Interface mutations in a nanobody against a Stenotrophomonas PAAR domain-containing protein

The surface covered by the binder is a largely greasy patch on the target, built around its C-terminal strand and flanked by loops that add histidines, an arginine and further hydrophobic side chains. The target is a PAAR domain-containing protein from Stenotrophomonas; such proteins typically cap the spike of type VI secretion systems. The binder is a nanobody. Structures and binding changes alike come from computation, with a model scoring predicted interfaces; nothing here is measured.

Target sequence: MPSPICQGDSTTGDGEVTRCQHASTHRINGHPLAVKGDYASCSLHPGEHSFVEGSSTHLANGLPIVLEGHLLSCGCHAIAGKAAHIKVE
Starting nanobody sequence: QVQLQESGGGLVQAGGSLRLSCAASGSVRIDSPRDWDRQAPGKQRELVATIFESGMKFYADSVKGRFTISRDNAKNTVYLQMNSLKPEDTAVYYCNAWPRDPGGRMEYYWGQGTQVTVSS

A model of the two together, with the target as the first chain:
Amino acid sequence: MPSPICQGDSTTGDGEVTRCQHASTHRINGHPLAVKGDYASCSLHPGEHSFVEGSSTHLANGLPIVLEGHLLSCGCHAIAGKAAHIKVE
Amino acid sequence: QVQLQESGGGLVQAGGSLRLSCAASGSVRIDSPRDWDRQAPGKQRELVATIFESGMKFYADSVKGRFTISRDNAKNTVYLQMNSLKPEDTAVYYCNAWPRDPGGRMEYYWGQGTQVTVSS
Repeated sequence: MPSPICQGDSTTGDGEVTRCQHASTHRINGHPLAVKGDYASCSLHPGEHSFVEGSSTHLANGLPIVLEGHLLSCGCHAIAGKAAHIKVE
Repeated sequence: QVQLQESGGGLVQAGGSLRLSCAASGSVRIDSPRDWDRQAPGKQRELVATIFESGMKFYADSVKGRFTISRDNAKNTVYLQMNSLKPEDTAVYYCNAWPRDPGGRMEYYWGQGTQVTVSS
């Protein structure tokens, strides 16, 4: 049961999850959840990249939530931080 | 104004169970997400569980498999069923509710806390 990814979490490309606009009403410790289609910056792959993976079972506002290890379009993935000790059921 | 009221705390032996309740006033939106936090003496306040309107639930690692969050919308009440309690679960438990609106109004509603004490 992996941890959810939030706005402000790091990526393996030394980037940051940025535009969590689609589920800003879904928060952990005050931080909006990332959903499939949300964006992260990336230092290894300049520009902004979207999450192309998400949970098959857990949705926020009808969109799959992003869990630790889910991929960005650049091939990097998110690292749980804001909710690292929190697990999805 | 009164927003949230916790109840159900008490003294229990290790291995026991308690059910906490968090009754919300009518001013708290029925579809607002609800959190249970706890704070043990000398420790930082930590998130224990969250439930969203959709029924999606998150748990801290330390309580997963032992605690269950649920809601009863008819009573505007959220529960925390606490099973297999350990002395490490001893804390004041707080119920929180926070806004669902994407416009960013951060009107958090907070309870007063209920003491849970787990003896060995």

Numbering runs sequentially along each chain. In the starting model, binder residues Lys57, Tyr59 and Asp61 form backbone hydrogen bonds with target residues Glu89, Lys87 and His85, and Asp61 also makes a salt bridge with target Lys87. Beside this pairing, binder Phe58 sits among target Pro4, Ile28, Leu33, Ile65, Ile86 and Val88. Met56 and Phe52 extend the CDR2 contact, Leu47 adds a framework contact, and Trp98 and Arg100 reach over from CDR3. Each mutant below is compared with the working design, the best binder so far.

1. The first mutant has threonine in place of Phe52, a CDR2 residue whose ring lies against target His26. With this mutation in place, the binder appears to underperform the working design by a wide margin, and the mutation is dropped. The model finds no reliable placement for Thr52. A likely reason is that threonine is much smaller and offers His26 less surface.

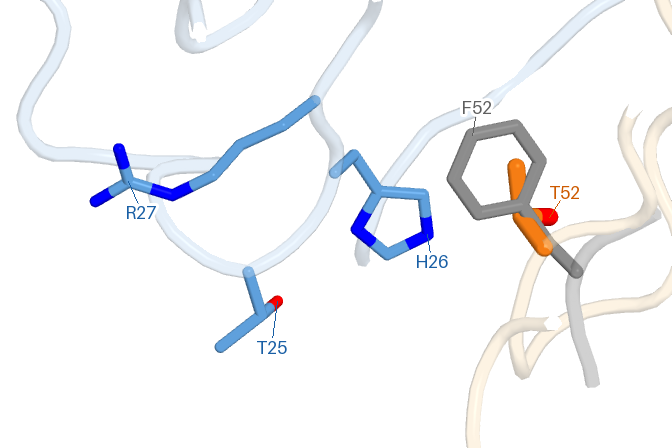
Close-up of threonine (orange) in place of Phe52 (gray), laid onto the earlier design's pose, with target Thr25, His26 and Arg27 in blue. In every panel, a dashed line is a polar contact in that particular model; a bond that most other predictions lack is treated as absent in the text.

2. This mutant combines two CDR3 mutations: glutamine in place of Asp101, which has no lasting target contact, and alanine in place of Tyr108, which lightly touches target Gly30. Per the model, the pair probably impairs recognition of the target severely, and the working design stays unchanged. Neither new residue is placed with confidence. Alanine removes an aromatic ring near Gly30, but the two effects cannot be separated.

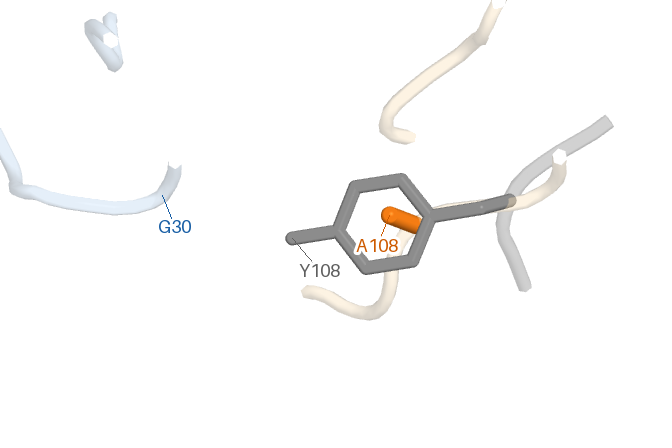
Close-up of alanine in place of Tyr108, with target Gly30.

3. Here isoleucine stands in place of Lys57, whose backbone hydrogen-bonds with the backbone of target Glu89. For binding to the target, this mutation is predicted to be strongly harmful, and it is not kept. The interface around Ile57 is not confidently modelled. Isoleucine removes a positive charge close to the negatively charged Glu89, which may contribute.

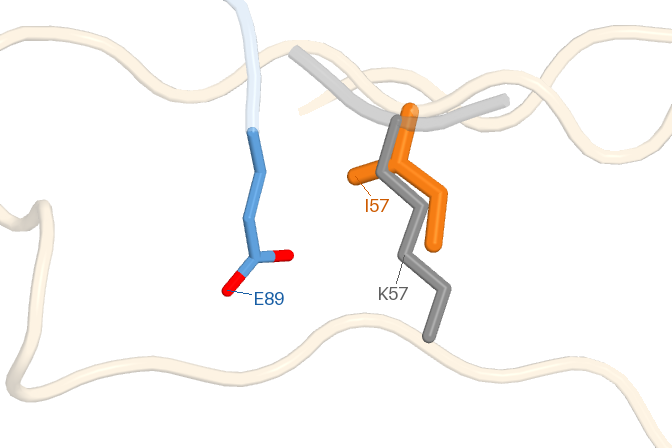
Close-up of isoleucine in place of Lys57, laid onto the earlier design's pose, with target Glu89.

4. Arginine in place of Phe58 alters the CDR2 residue surrounded by target Pro4, Ile28, Leu33, Ile65, Ile86 and Val88. The mutation likely disfavors complex formation, with a large predicted loss, and Phe58 is retained. No dependable pose emerges for Arg58. A charged side chain is probably poorly suited to so hydrophobic a setting.

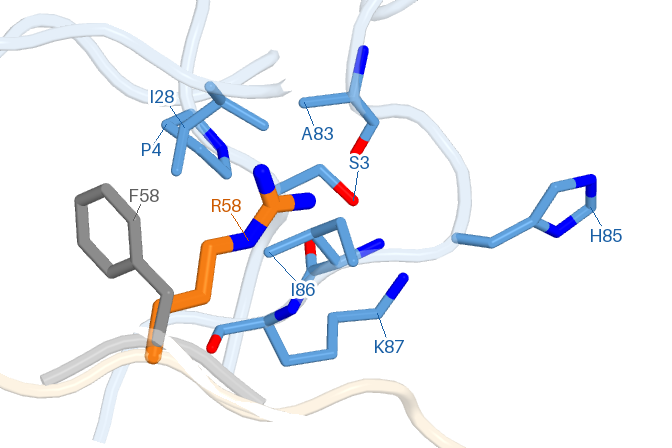
Close-up of arginine in place of Phe58, laid onto the earlier design's pose, with target Ser3, Pro4, Ile28, Ala83, His85, Ile86 and Lys87.

5. Threonine in place of Ser54 changes a CDR2 residue that grazes target Leu59. Predicted binding to the target after the mutation is improved, tentatively, and Thr54 enters the working design. Yet Thr54 holds no lasting target contact, and binder Leu47 no longer packs against target Ile28. The contacts therefore do not explain the gain.

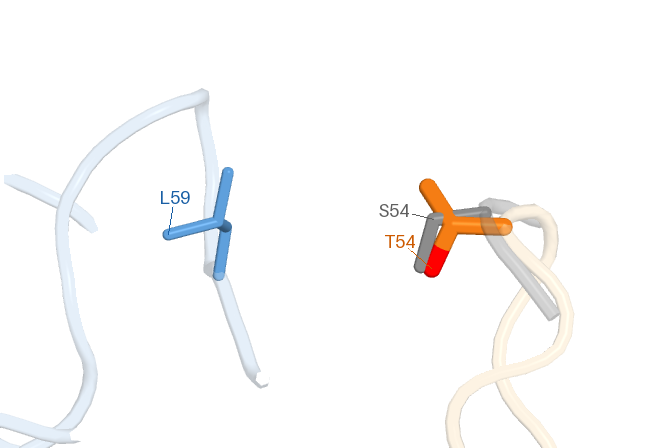
Close-up of threonine in place of Ser54, with target Leu59.

6. Leucine in place of Phe58 tests a smaller, non-aromatic side chain at the position enclosed by target Pro4, Ile28, Leu33, Ile65, Ile86 and Val88. With this mutation on the binder, predicted binding is far down versus the working design, which keeps Phe58. Leu58 has no trustworthy placement. Leucine is hydrophobic too, so the likely shortfall is in size and aromatic surface.

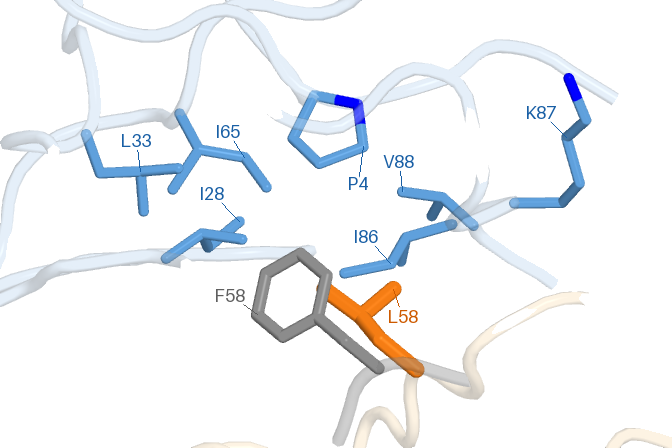
Close-up of leucine in place of Phe58, with target Pro4, Ile28, Leu33, Ile65, Ile86, Lys87 and Val88.

7. Tyrosine in place of Met56 affects a CDR2 side chain that packs against target His58, Leu59 and Ile65. With tyrosine there, the binder appears to underperform the working design by a large margin, so Met56 stays. The model gives no secure position for Tyr56. The bulkier, more rigid and more polar side chain may fit less well beside Leu59 and Ile65.

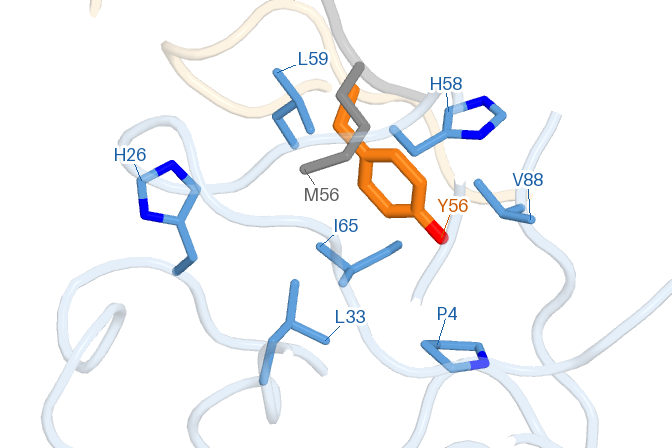
Close-up of tyrosine in place of Met56, laid onto the earlier design's pose, with target Pro4, His26, Leu33, His58, Leu59, Ile65 and Val88.

8. Valine in place of Arg100 changes a CDR3 residue that, in the working design, makes only slight contact with target Thr25. Per the model, the mutation probably enhances recognition of the target, and Val100 is carried forward. Val100 touches Thr25 just as lightly. Elsewhere, binder Thr50 now packs against target Ile28, while Lys64 leaves target Met1. Removing a positive charge from the neighborhood of target Arg27 may help, though the contacts do not prove it.

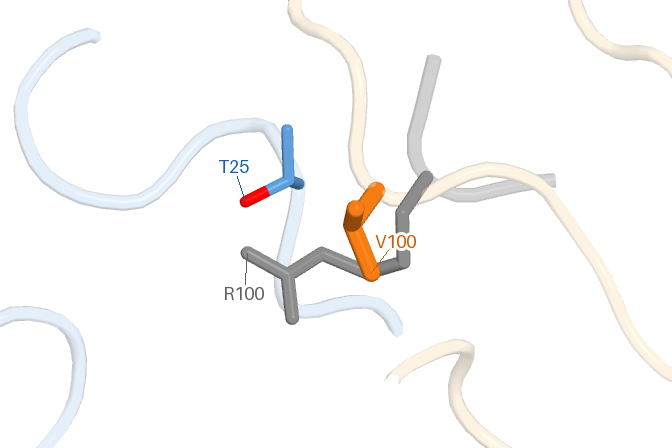
Close-up of valine in place of Arg100, with target Thr25.

9. Aspartate in place of Thr54 introduces a negative charge at a CDR2 position without a lasting target contact. For binding to the target, the mutation is predicted to be strongly harmful, and Thr54 remains. This happens even though Asp54 hydrogen-bonds to target His26 and to the backbone of target Asn61. Binder Phe52 gains Arg27 and Lys64 bonds to the backbone of Lys87, but Phe52 and Thr50 lose Ile28, and Leu47 loses Ile86. The new polar contacts probably do not repay the lost hydrophobic packing.

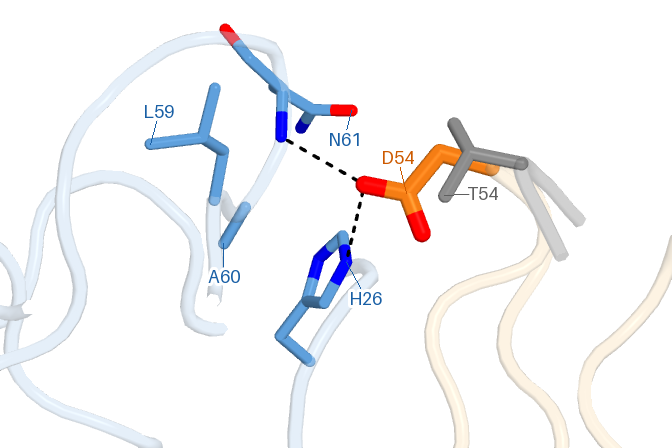
Close-up of aspartate in place of Thr54, with the old binder laid onto the new pose and target His26, Leu59, Ala60 and Asn61 shown.

10. Glutamate in place of Pro33 alters a CDR1 residue that brushes target Thr25. The mutation likely disfavors complex formation, and the working design keeps Pro33. Glu33 lightly meets Thr25, His26 and Arg27, and the side chain of binder Ser32 gains a hydrogen bond to the backbone of Thr25. These contacts look favorable, so they leave the predicted loss unexplained.

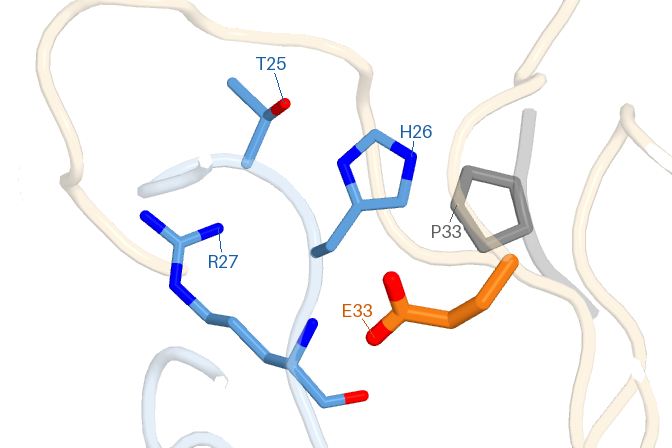
Close-up of glutamate in place of Pro33, with target Thr25, His26 and Arg27.

11. Two CDR3 mutations are made together: histidine in place of Trp98, which packs against target Arg27, and leucine in place of Met106, which has no lasting target contact. Predicted binding to the target after the double mutation is improved, tentatively, and both changes join the working design. His98 makes only light contact with Thr25 and Arg27, and Leu106 remains without a steady partner. The contacts show neither why the pair helps nor which member matters.

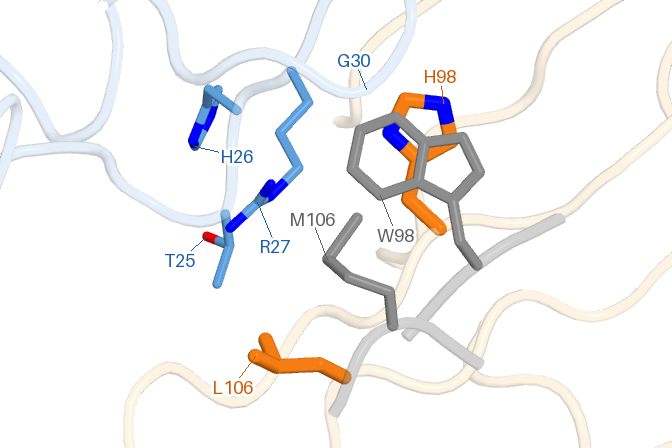
Close-up of histidine in place of Trp98 and leucine in place of Met106, with target Thr25, His26, Arg27 and Gly30.

12. Proline in place of Lys57 alters the residue that pairs with target Glu89 through its backbone and also packs against it. With this mutation on the binder, predicted binding is far down versus the working design, which retains Lys57. The binder adopts a different pose, with Pro57 only grazing target Gln21. Proline restricts the backbone and limits its hydrogen bonding, and, like isoleucine, it lacks lysine's charge.

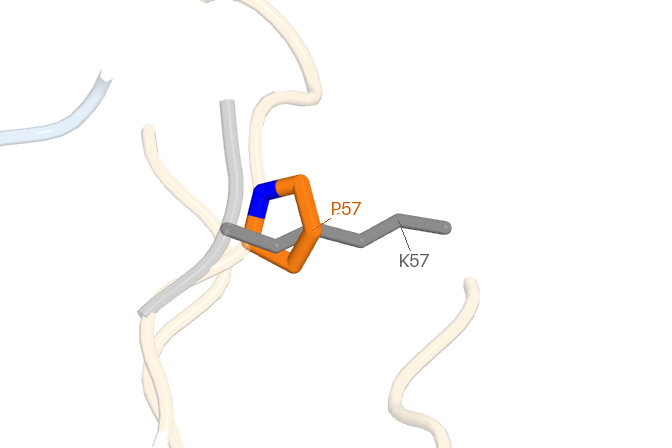
Close-up of proline in place of Lys57, with the old binder laid onto the new pose and no target residue close enough to be drawn.

13. Leucine in place of Phe58 is tested in the updated working design, where Phe58 packs against target Pro4, Ile28, Ile65, Ile86, Lys87 and Val88. With leucine there, the binder appears to underperform the working design by a wide margin, and Phe58 stays. The model cannot place Leu58 reliably. The loss of aromatic bulk remains a plausible reason in this altered background.

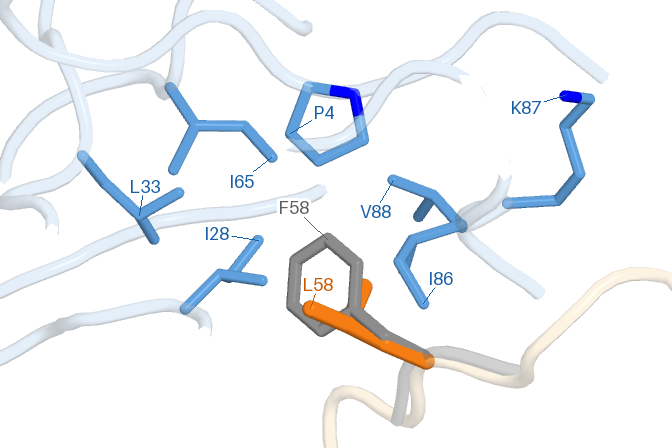
Close-up of leucine in place of Phe58, with target Pro4, Ile28, Leu33, Ile65, Ile86, Lys87 and Val88.

14. This mutant pairs tyrosine in place of Phe52, which packs against target His26 and Ile28, with arginine in place of Tyr108, which lightly touches target Arg27 and Gly30. Per the model, the pair probably impairs recognition of the target severely, and neither mutation is kept. Both new residues lack a confident placement. Arg108 may repel the like-charged Arg27, but the share due to Tyr52 is unknown.

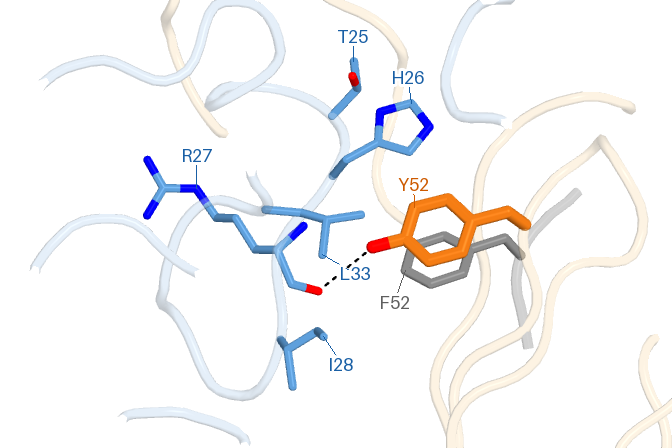
Close-up of tyrosine in place of Phe52, with target Thr25, His26, Arg27, Ile28 and Leu33.

15. Leucine in place of Phe58 is now combined with valine in place of Tyr59. Phe58 has the same partners as in mutant 13, while Tyr59 forms a backbone hydrogen bond with target Lys87 and packs against Glu89. For binding to the target, the pair is predicted to be strongly harmful and is dropped. Val59 keeps both of Tyr59's contacts, but Leu58 packs only against Ile28, Ile86 and Val88. Binder Thr50 and Phe52 also lose Ile28, and Met56 loses Leu59. Leucine's smaller size may loosen this packing, although the pair does not isolate it.

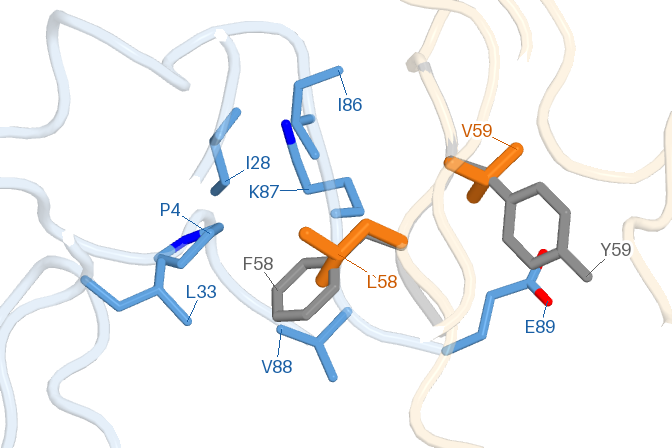
Close-up of leucine in place of Phe58 and valine in place of Tyr59, with target Pro4, Ile28, Leu33, Ile86, Lys87, Val88 and Glu89.

16. Aspartate in place of Glu53 shortens a negatively charged CDR2 side chain that slightly touches target His26. The mutation likely leaves complex formation unaffected, and the working design keeps Glu53. Asp53 has no lasting target contact. The original touch is so light that losing it probably costs little.

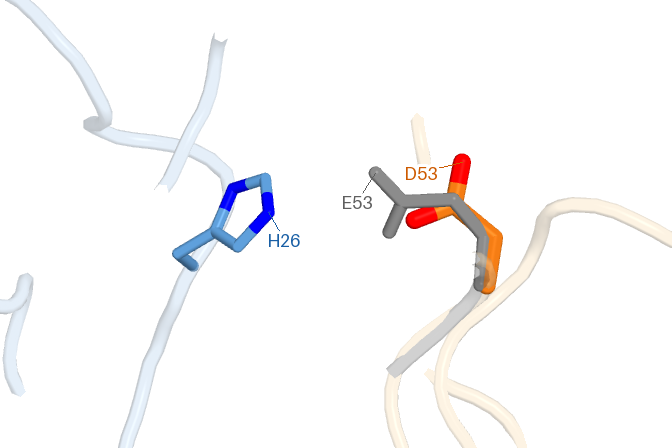
Close-up of aspartate in place of Glu53, with target His26.

The overall best is therefore the working design reached with mutant 11, which carries Thr54, His98, Val100 and Leu106. It is predicted to bind far better than the starting nanobody, and its modelled interface is confident.

Final nanobody sequence: QVQLQESGGGLVQAGGSLRLSCAASGSVRIDSPRDWDRQAPGKQRELVATIFETGMKFYADSVKGRFTISRDNAKNTVYLQMNSLKPEDTAVYYCNAHPVDPGGRLEYYWGQGTQVTVSS

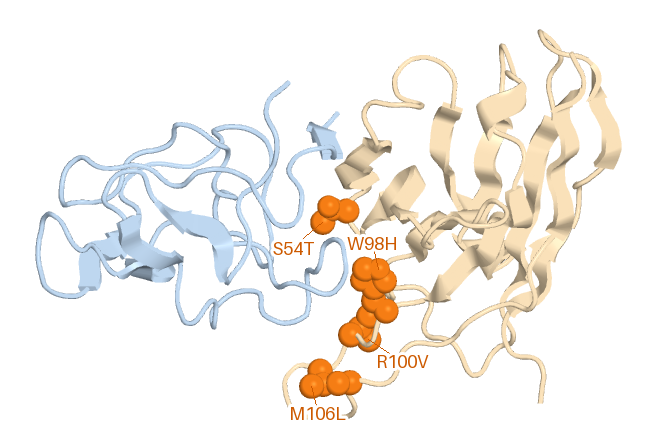
The whole final complex, with the target in pale blue, the binder in pale orange and the side chains that differ from the start as orange spheres.

The predictions favor a binder that lays CDR2 and the adjoining framework along the target's C-terminal strand. Position 58 calls for a large aromatic side chain: phenylalanine meets Pro4, Ile28, Ile65, Ile86, Lys87 and Val88, whereas arginine and leucine both fail. Position 52 favors phenylalanine over threonine against His26 and Ile28; tyrosine fails only alongside another mutation, so its own effect is open. Position 56 favors the flexible, hydrophobic methionine over tyrosine beside His58, Leu59 and Ile65.

At position 57, lysine is preferred to isoleucine or proline near Glu89. The backbone bonds of Tyr59 and Asp61, and Asp61's salt bridge with Lys87, persist in the final model, but no mutant tests either residue alone. Position 54 favors threonine over serine and disfavors aspartate, whose added hydrogen bonds accompany a large predicted loss.

Around Thr25 and Arg27, the predictions favor valine over arginine at position 100 and proline over glutamate at position 33. Histidine at 98 and leucine at 106 help as a pair, with their separate roles unresolved. Tyr108 is best left alone for now, since both mutants that replace it fail, each with a second change. Above all, the predictions advise against trading hydrophobic packing around Ile28 and Ile86 for new polar contacts at the edge.